The target was a PadR-like family transcriptional regulator.

Target sequence: MTVKHSLLALLTLGPAYGLQLRDELVARAPHRTGINVGQVYGTLDRLQKAGHIISAGVTDDNLPLYTLTDGGREEAQAWLSAPSGIDALDWTEMLDQVLVCSSVPGAPWRALVADYRRLWLGRAGSPRESEGPQAAMSARAVAESARAAVAWLDAAEQTFSGNSPAAGFSRRRPRRGRPALVL

Starting minibinder: MKISKKNYEIVKSLAEKMHKVGPDDYAAIEDIIEEGKKKLGDDFSDQSDLFEPYGEELEKYLEN

Predicted complex (target, then binder):
Amino acid sequence: MTVKHSLLALLTLGPAYGLQLRDELVARAPHRTGINVGQVYGTLDRLQKAGHIISAGVTDDNLPLYTLTDGGREEAQAWLSAPSGIDALDWTEMLDQVLVCSSVPGAPWRALVADYRRLWLGRAGSPRESEGPQAAMSARAVAESARAAVAWLDAAEQTFSGNSPAAGFSRRRPRRGRPALVL
Amino acid sequence: MKISKKNYEIVKSLAEKMHKVGPDDYAAIEDIIEEGKKKLGDDFSDQSDLFEPYGEELEKYLEN
Repeated sequence: MTVKHSLLALLTLGPAYGLQLRDELVARAPHRTGINVGQVYGTLDRLQKAGHIISAGVTDDNLPLYTLTDGGREEAQAWLSAPSGIDALDWTEMLDQVLVCSSVPGAPWRALVADYRRLWLGRAGSPRESEGPQAAMSARAVAESARAAVAWLDAAEQTFSGNSPAAGFSRRRPRRGRPALVL
Repeated sequence: MKISKKNYEIVKSLAEKMHKVGPDDYAAIEDIIEEGKKKLGDDFSDQSDLFEPYGEELEKYLEN
């Protein structure tokens, strides 16, 4: 789900080929370092069929380029601007949004962080009446996760304010030919 | 997920190629992806995740 929006958000930086998008996603959102190449290309295929991206020619090295349609750009900008939701037991979407948004020049990461912080503070609110030990421990997991999320969001705001991660695409060129040792 | 015997043979071949290509050989990786799009057609986007599993891992996806 959020992989597709992360790829759309990266394409706001300009046209790119699929392995470039994989590399840029991992660099900006390191929790995605294990992302499957086939998953990236399957996602791009679905985005193209949905009319969010189109082919934009090839690089000098014959790597197919993609670019946003108007609809794809609108979807990317909406995703960059507001929390997609909160999962107390799986922060992957919050990490995707905050880390990708802070890395895209001009994207509103401060507002995104503030909106996430407000949502999490609401979930850390009043204790519920106990309905038994399973309900109590489930509610406690949510409350503890919410407090940790707020602490992480505060740290992110401090970090990005002091050392902005915003950047365009890396200028590194892809390697060609048979594999070489690189250490 | 289950895949047909026909698609299984295609995916197995592509996974073998993907396993052998170096991670920095972007042109070769793109060629494998393009072959997958041509051979799998409408099934590509749902089955391209299977290009990284290899050997016995793939057998689990074959329908009987």

None of these binders was made or tested; all structures and binding effects were computed.

## Mutant 1

Introducing Ala27Val and Ser45Ala into the starting binder raised predicted binding. Like the serine, Ala45 lay against target Gly42, Asp45 and Arg46, and its backbone hydrogen bond to Arg46 needed no hydroxyl. Val27 only grazed the target. Elsewhere, binder Asp24 gained a salt bridge to target Arg175, while binder Asp49 lost a hydrogen bond. Neither substitution could be credited alone, and both were carried forward in the new incumbent.

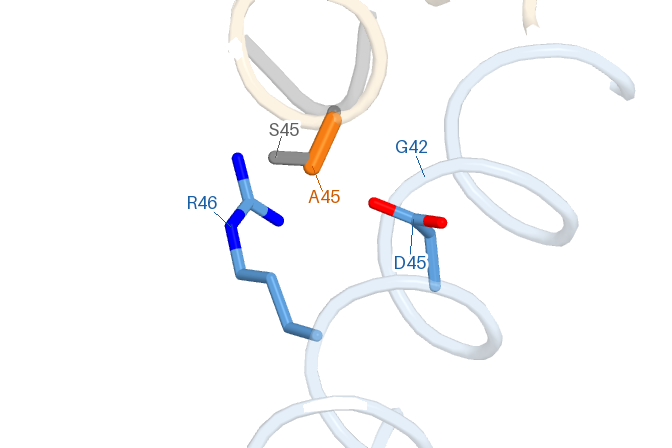
Ser45Ala beside target Gly42, Asp45 and Arg46, with the old side chain gray, the new one orange and target residues blue. In every panel, a dashed line is a polar contact in that particular model; some don't hold up in repeat predictions, and the text doesn't count them.

## Mutant 2

By the model's reckoning, the Tyr26Phe/Asp49Asn mutant was a weaker binder than the incumbent. Phe26 still nestled against target Tyr17, Leu19 and Pro174 but lacked the tyrosine's hydrogen bonds to target Arg22 and Asp23. Asn49 reproduced the aspartate's contacts, so the missing hydroxyl was the likelier cause.

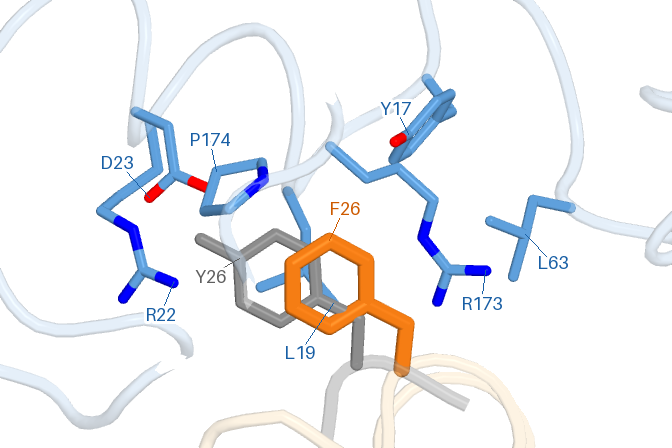
Tyr26Phe among target Tyr17, Leu19, Arg22, Asp23 and Pro174.

## Mutant 3

For Ala28Val with Glu30Lys, the predicted change in binding was a large decrease. Binder Ala28 had made no lasting contact, whereas Glu30 had hydrogen-bonded to target Tyr41 and rested against target Leu63 and Pro64. The mutant could not be placed reliably on the target, so blaming the charge reversal was only an inference from the old contacts.

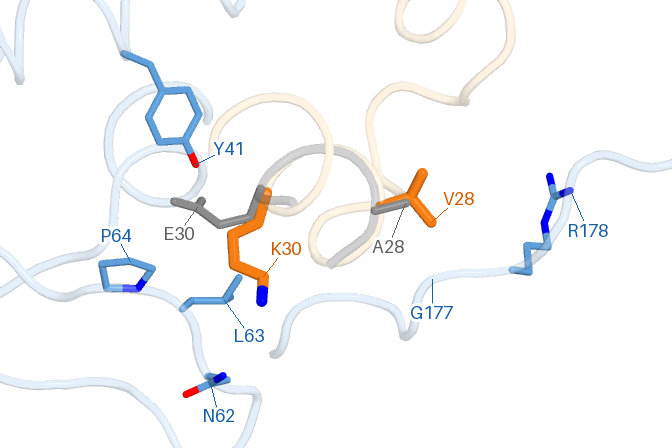
Glu30Lys and Ala28Val with target Tyr41, Leu63 and Pro64.

## Mutant 4

Modeled here were Asp25Glu and Glu30Asp, which appeared to impair binding. The longer Glu25, in a binder loop, settled against target Gly177. Asp30 kept the negative charge but touched only target Leu63, probably because it was a methylene too short to reach target Tyr41.

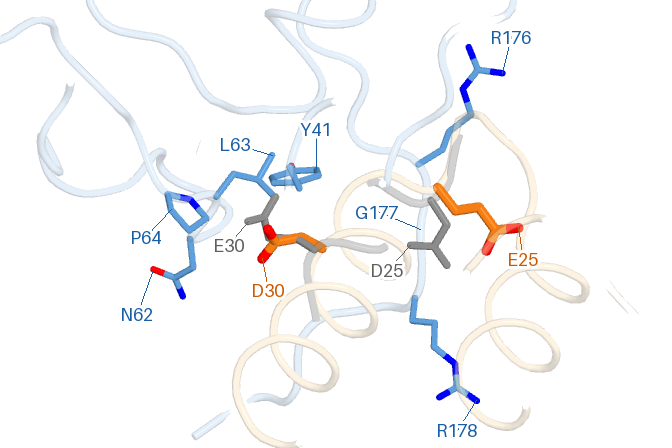
Glu30Asp and Asp25Glu with target Tyr41, Leu63, Pro64 and Gly177.

## Mutant 5

Against the incumbent, Tyr26Met with Ile29Thr was predicted to give a poorer binder. Met26 preserved the nonpolar contacts and formed a main-chain hydrogen bond with target Arg175, but lost the bonds to target Arg22 and Asp23. Thr29 still met target Leu19, though threonine offers less hydrophobic surface. Either change could have contributed.

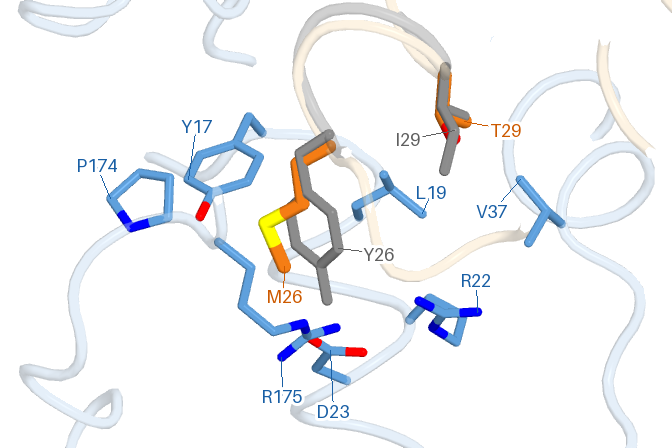
Tyr26Met and Ile29Thr with target Tyr17, Leu19, Asp23 and Arg175.

## Mutant 6

Introducing Asp31Glu and Asp49Ala left predicted binding about the same, and neither was kept. Binder position 31 went from marginal contact to none that lasted. Ala49 retained the backbone hydrogen bond to target Asn36 and the contact with target Gln39, suggesting that the carboxylate was dispensable.

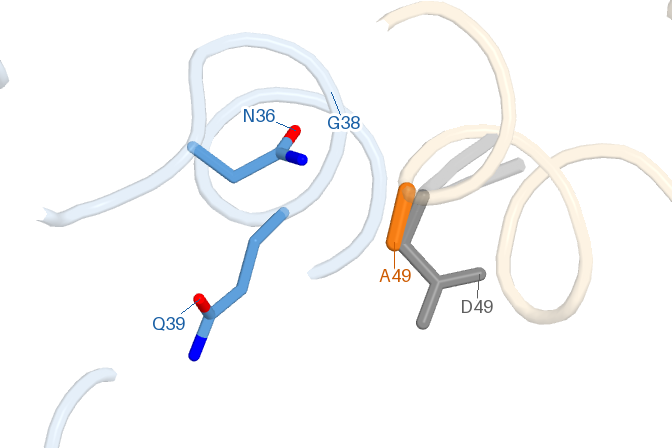
Asp49Ala beside target Asn36, Gly38 and Gln39.

## Mutant 7

The model rated the Lys38Arg/Asp49Ile mutant a stronger binder than the incumbent. Neither residue at binder position 38 steadily engaged the target. Ile49, in helix 3, kept the aspartate's contacts and added packing against target Asn36, a plausible but unisolated benefit of a larger nonpolar side chain. Binder Val27 also settled onto target Asp61, while binder Asp24 lost its salt bridge. Both substitutions joined the incumbent.

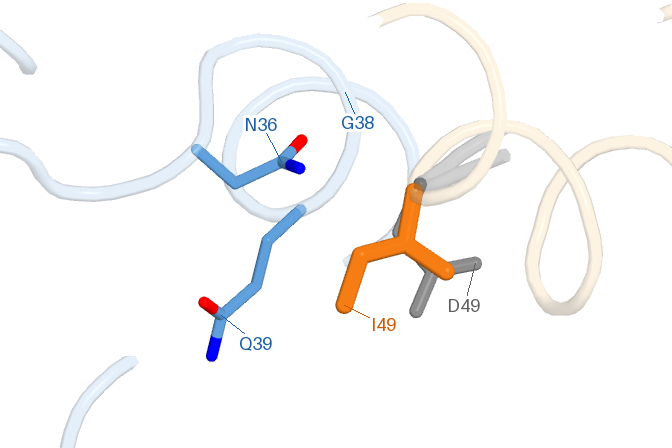
Asp49Ile beside target Asn36, Gly38 and Gln39.

## Mutant 8

For Glu16Lys with Ile33Met, the computed change in binding was essentially nil, so the incumbent stayed. Binder position 16, in helix 1, lay outside the interface. Met33 reached target Val37 and Gly38 as well as Tyr41, but contacts lost at binder Val27 and Ala45 may have offset this.

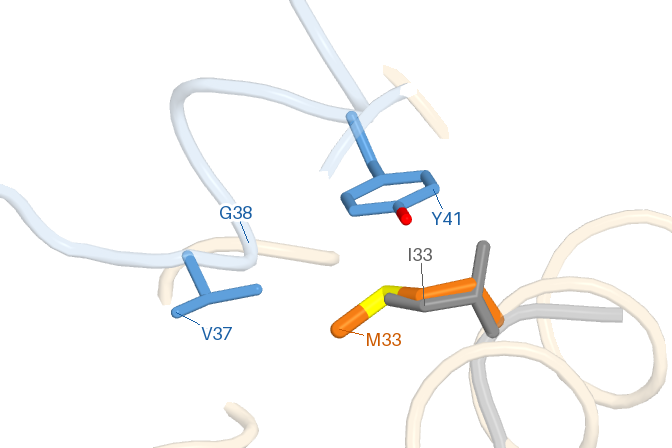
Ile33Met beside target Val37, Gly38 and Tyr41.

## Mutant 9

Val27Trp and Glu30Tyr were modeled together and appeared to impair binding severely. Trp27 spread across target Asp61, Asn62, Leu63 and Arg176, while Tyr30 touched only target Pro64. The added aromatic contact apparently could not replace the glutamate's hold on target Tyr41.

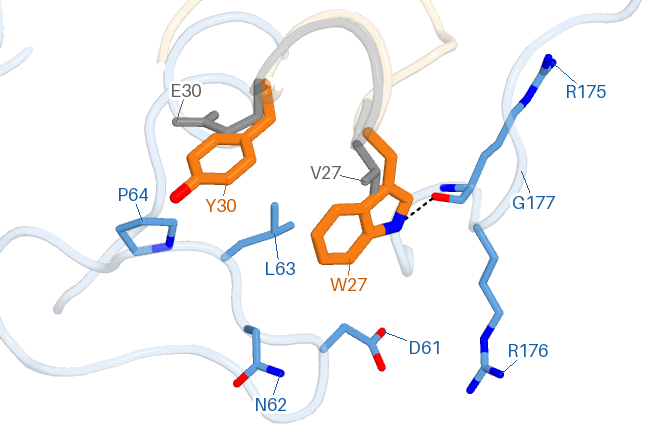
Val27Trp and Glu30Tyr with target Asp61, Asn62, Leu63, Pro64 and Arg176.

## Mutant 10

Relative to the incumbent, Ile33Met with Ser48Val was predicted to leave binding roughly unchanged, and the pair was not adopted. Met33 leaned on target Tyr41 as isoleucine had. Val48 stayed against target Gly38 without the serine's hydrogen bond to that backbone, so the bond seemed expendable.

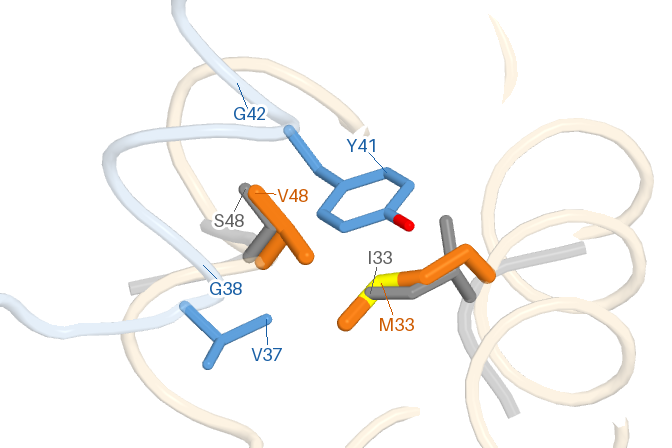
Ser48Val and Ile33Met with target Val37, Gly38, Tyr41 and Gly42.

## Mutant 11

Introducing Glu30Met and Glu52Thr sharply lowered predicted binding. Met30 touched target Tyr41 and Pro64 but made no hydrogen bond. Binder Glu52 had rested on target Asn36 and bonded to the backbone of target Val37; Thr52 bonded to Asn36 instead. Binder Lys37 also lost its bond to target Tyr66, so the damage may have had several sources.

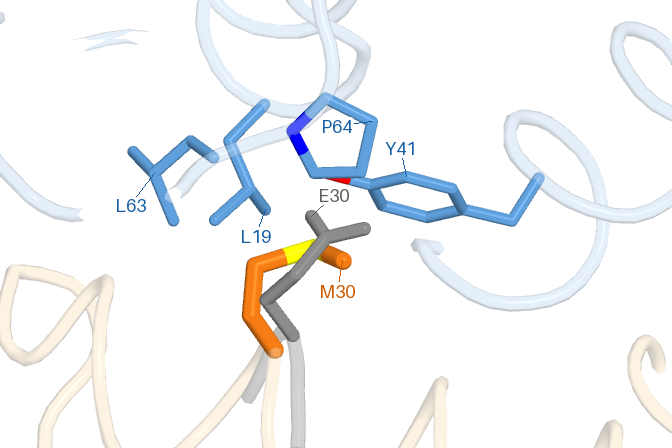
Glu30Met among target Leu19, Tyr41, Leu63 and Pro64.

## Mutant 12

According to the model, the Ile33Val/Lys37Val mutant bound more weakly than the incumbent. Val33 still reached target Tyr41, but the short, nonpolar Val37 gave up the lysine's hydrogen bond to target Tyr66 and found no other partner. That seemed the likelier cost, although binder Ile49 also slipped off target Gln39.

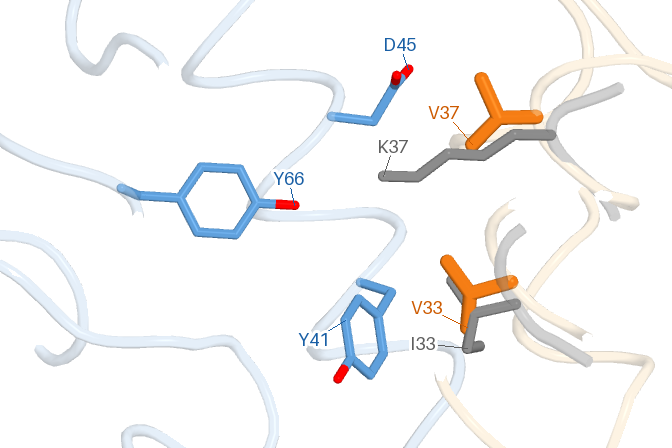
Ile33Val and Lys37Val with target Tyr41, Asp45 and Tyr66.

## Mutant 13

The expected effect of Glu30Asp with Glu34Tyr was a decrease in binding. Asp30 again missed target Tyr41 and Pro64. Binder Glu34 had only brushed that proline, and Tyr34 made no stable contact, which pointed once more to the shortened acid.

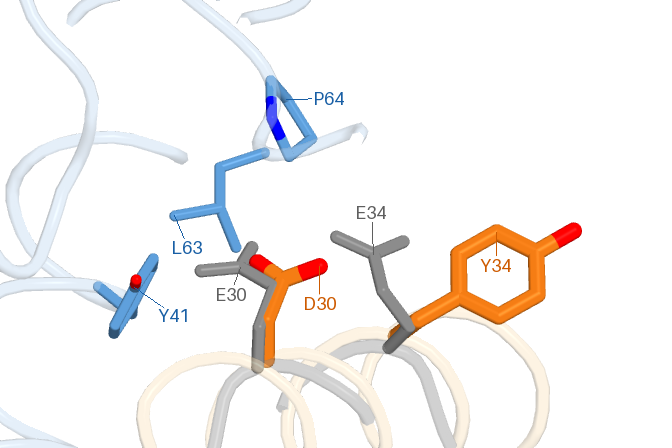
Glu30Asp and Glu34Tyr with target Tyr41, Leu63 and Pro64.

## Mutant 14

This model carried Tyr26Met and Glu52Tyr, which appeared to weaken binding greatly. Met26 stayed among target Tyr17, Leu19 and Pro174 without bonding to target Asp23. Tyr52 lay against target Val37 but lost the hydrogen bond to its backbone, along with the target Asn36 contact. Packing seemed a poor substitute for the polar interactions.

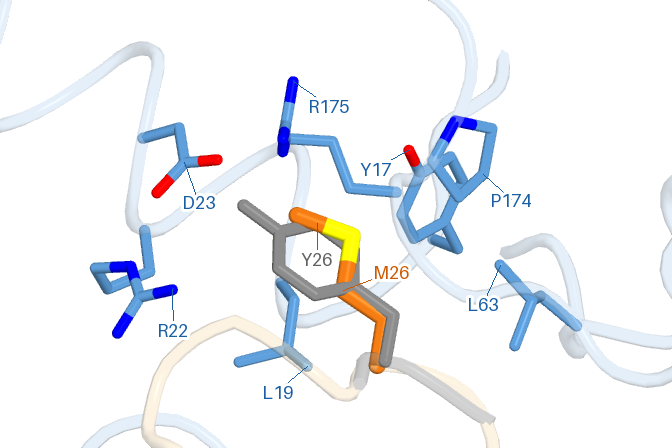
Tyr26Met among target Tyr17, Leu19, Asp23 and Pro174.

## Mutant 15

Against the incumbent, Val27Lys with Glu52Ser was predicted to make a far poorer binder. Despite its positive charge, Lys27 formed no salt bridge with target Asp61 and merely skimmed target Leu63. Ser52, presumably too short, held neither target Asn36 nor Val37.

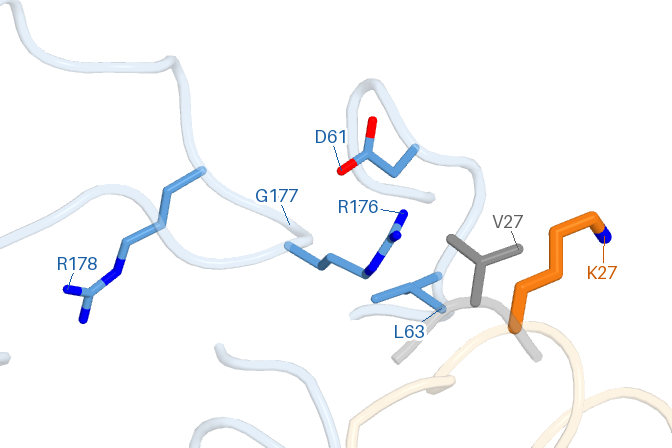
Val27Lys near target Asp61, Leu63 and Arg176.

## Mutant 16

Introducing Val27Asn and Glu52Ser lowered predicted binding. Asn27 hydrogen-bonded to the backbone of target Asp61, while Ser52 made only glancing contact with target Asn36, Val37 and Gly38. The loss was smaller than with Lys27 and the same serine, so asparagine was better tolerated, perhaps because it stayed engaged with Asp61.

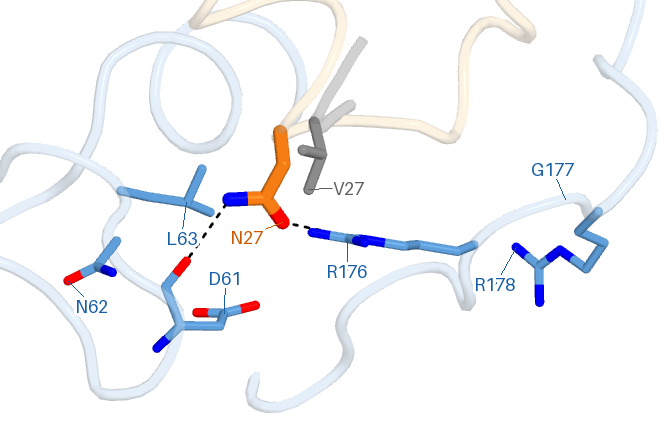
Val27Asn near target Asp61, Asn62, Leu63 and Arg176.

## What the predictions favored

The best design was mutant 7, carrying Ala27Val, Lys38Arg, Ser45Ala and Asp49Ile. It was predicted to bind far better than the start, with a confidently modeled interface.

Final sequence: MKISKKNYEIVKSLAEKMHKVGPDDYVAIEDIIEEGKRKLGDDFADQSILFEPYGEELEKYLEN

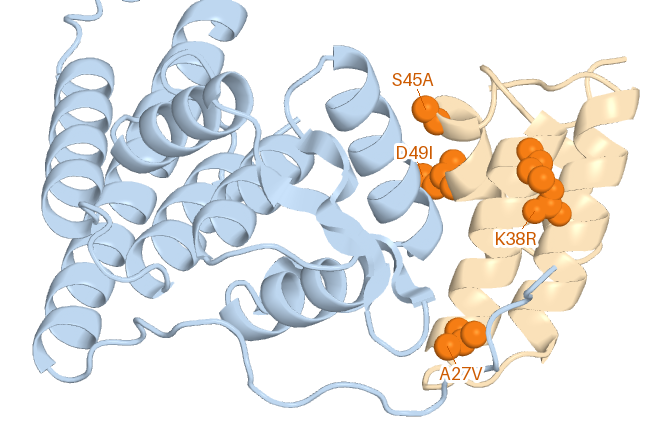
The final complex, with the target pale blue, the binder pale orange and side chains that differ from the start as orange spheres.

Binder helices 2 and 3 carried the interface, though paired substitutions made each position's role an inference. The predictions favored side chains that both packed and hydrogen-bonded: Tyr26 to target Asp23, Glu30 to target Tyr41, and Glu52 to the target Val37 backbone. Every mutant replacing one of these fared worse, as did the one removing binder Lys37 from target Tyr66.

Around them, the models favored nonpolar binder residues: Val27, Ile29, isoleucine or methionine at 33, a small Ala45 and a bulkier Ile49. Binder Phe44 on target Tyr41, and binder Asp46 salt-bridged to target Arg46, were never varied. The changes to avoid were shortening either key glutamate, reversing the charge at 30, and trading the hydrogen bonds at 26, 30, 37 or 52 for packing alone.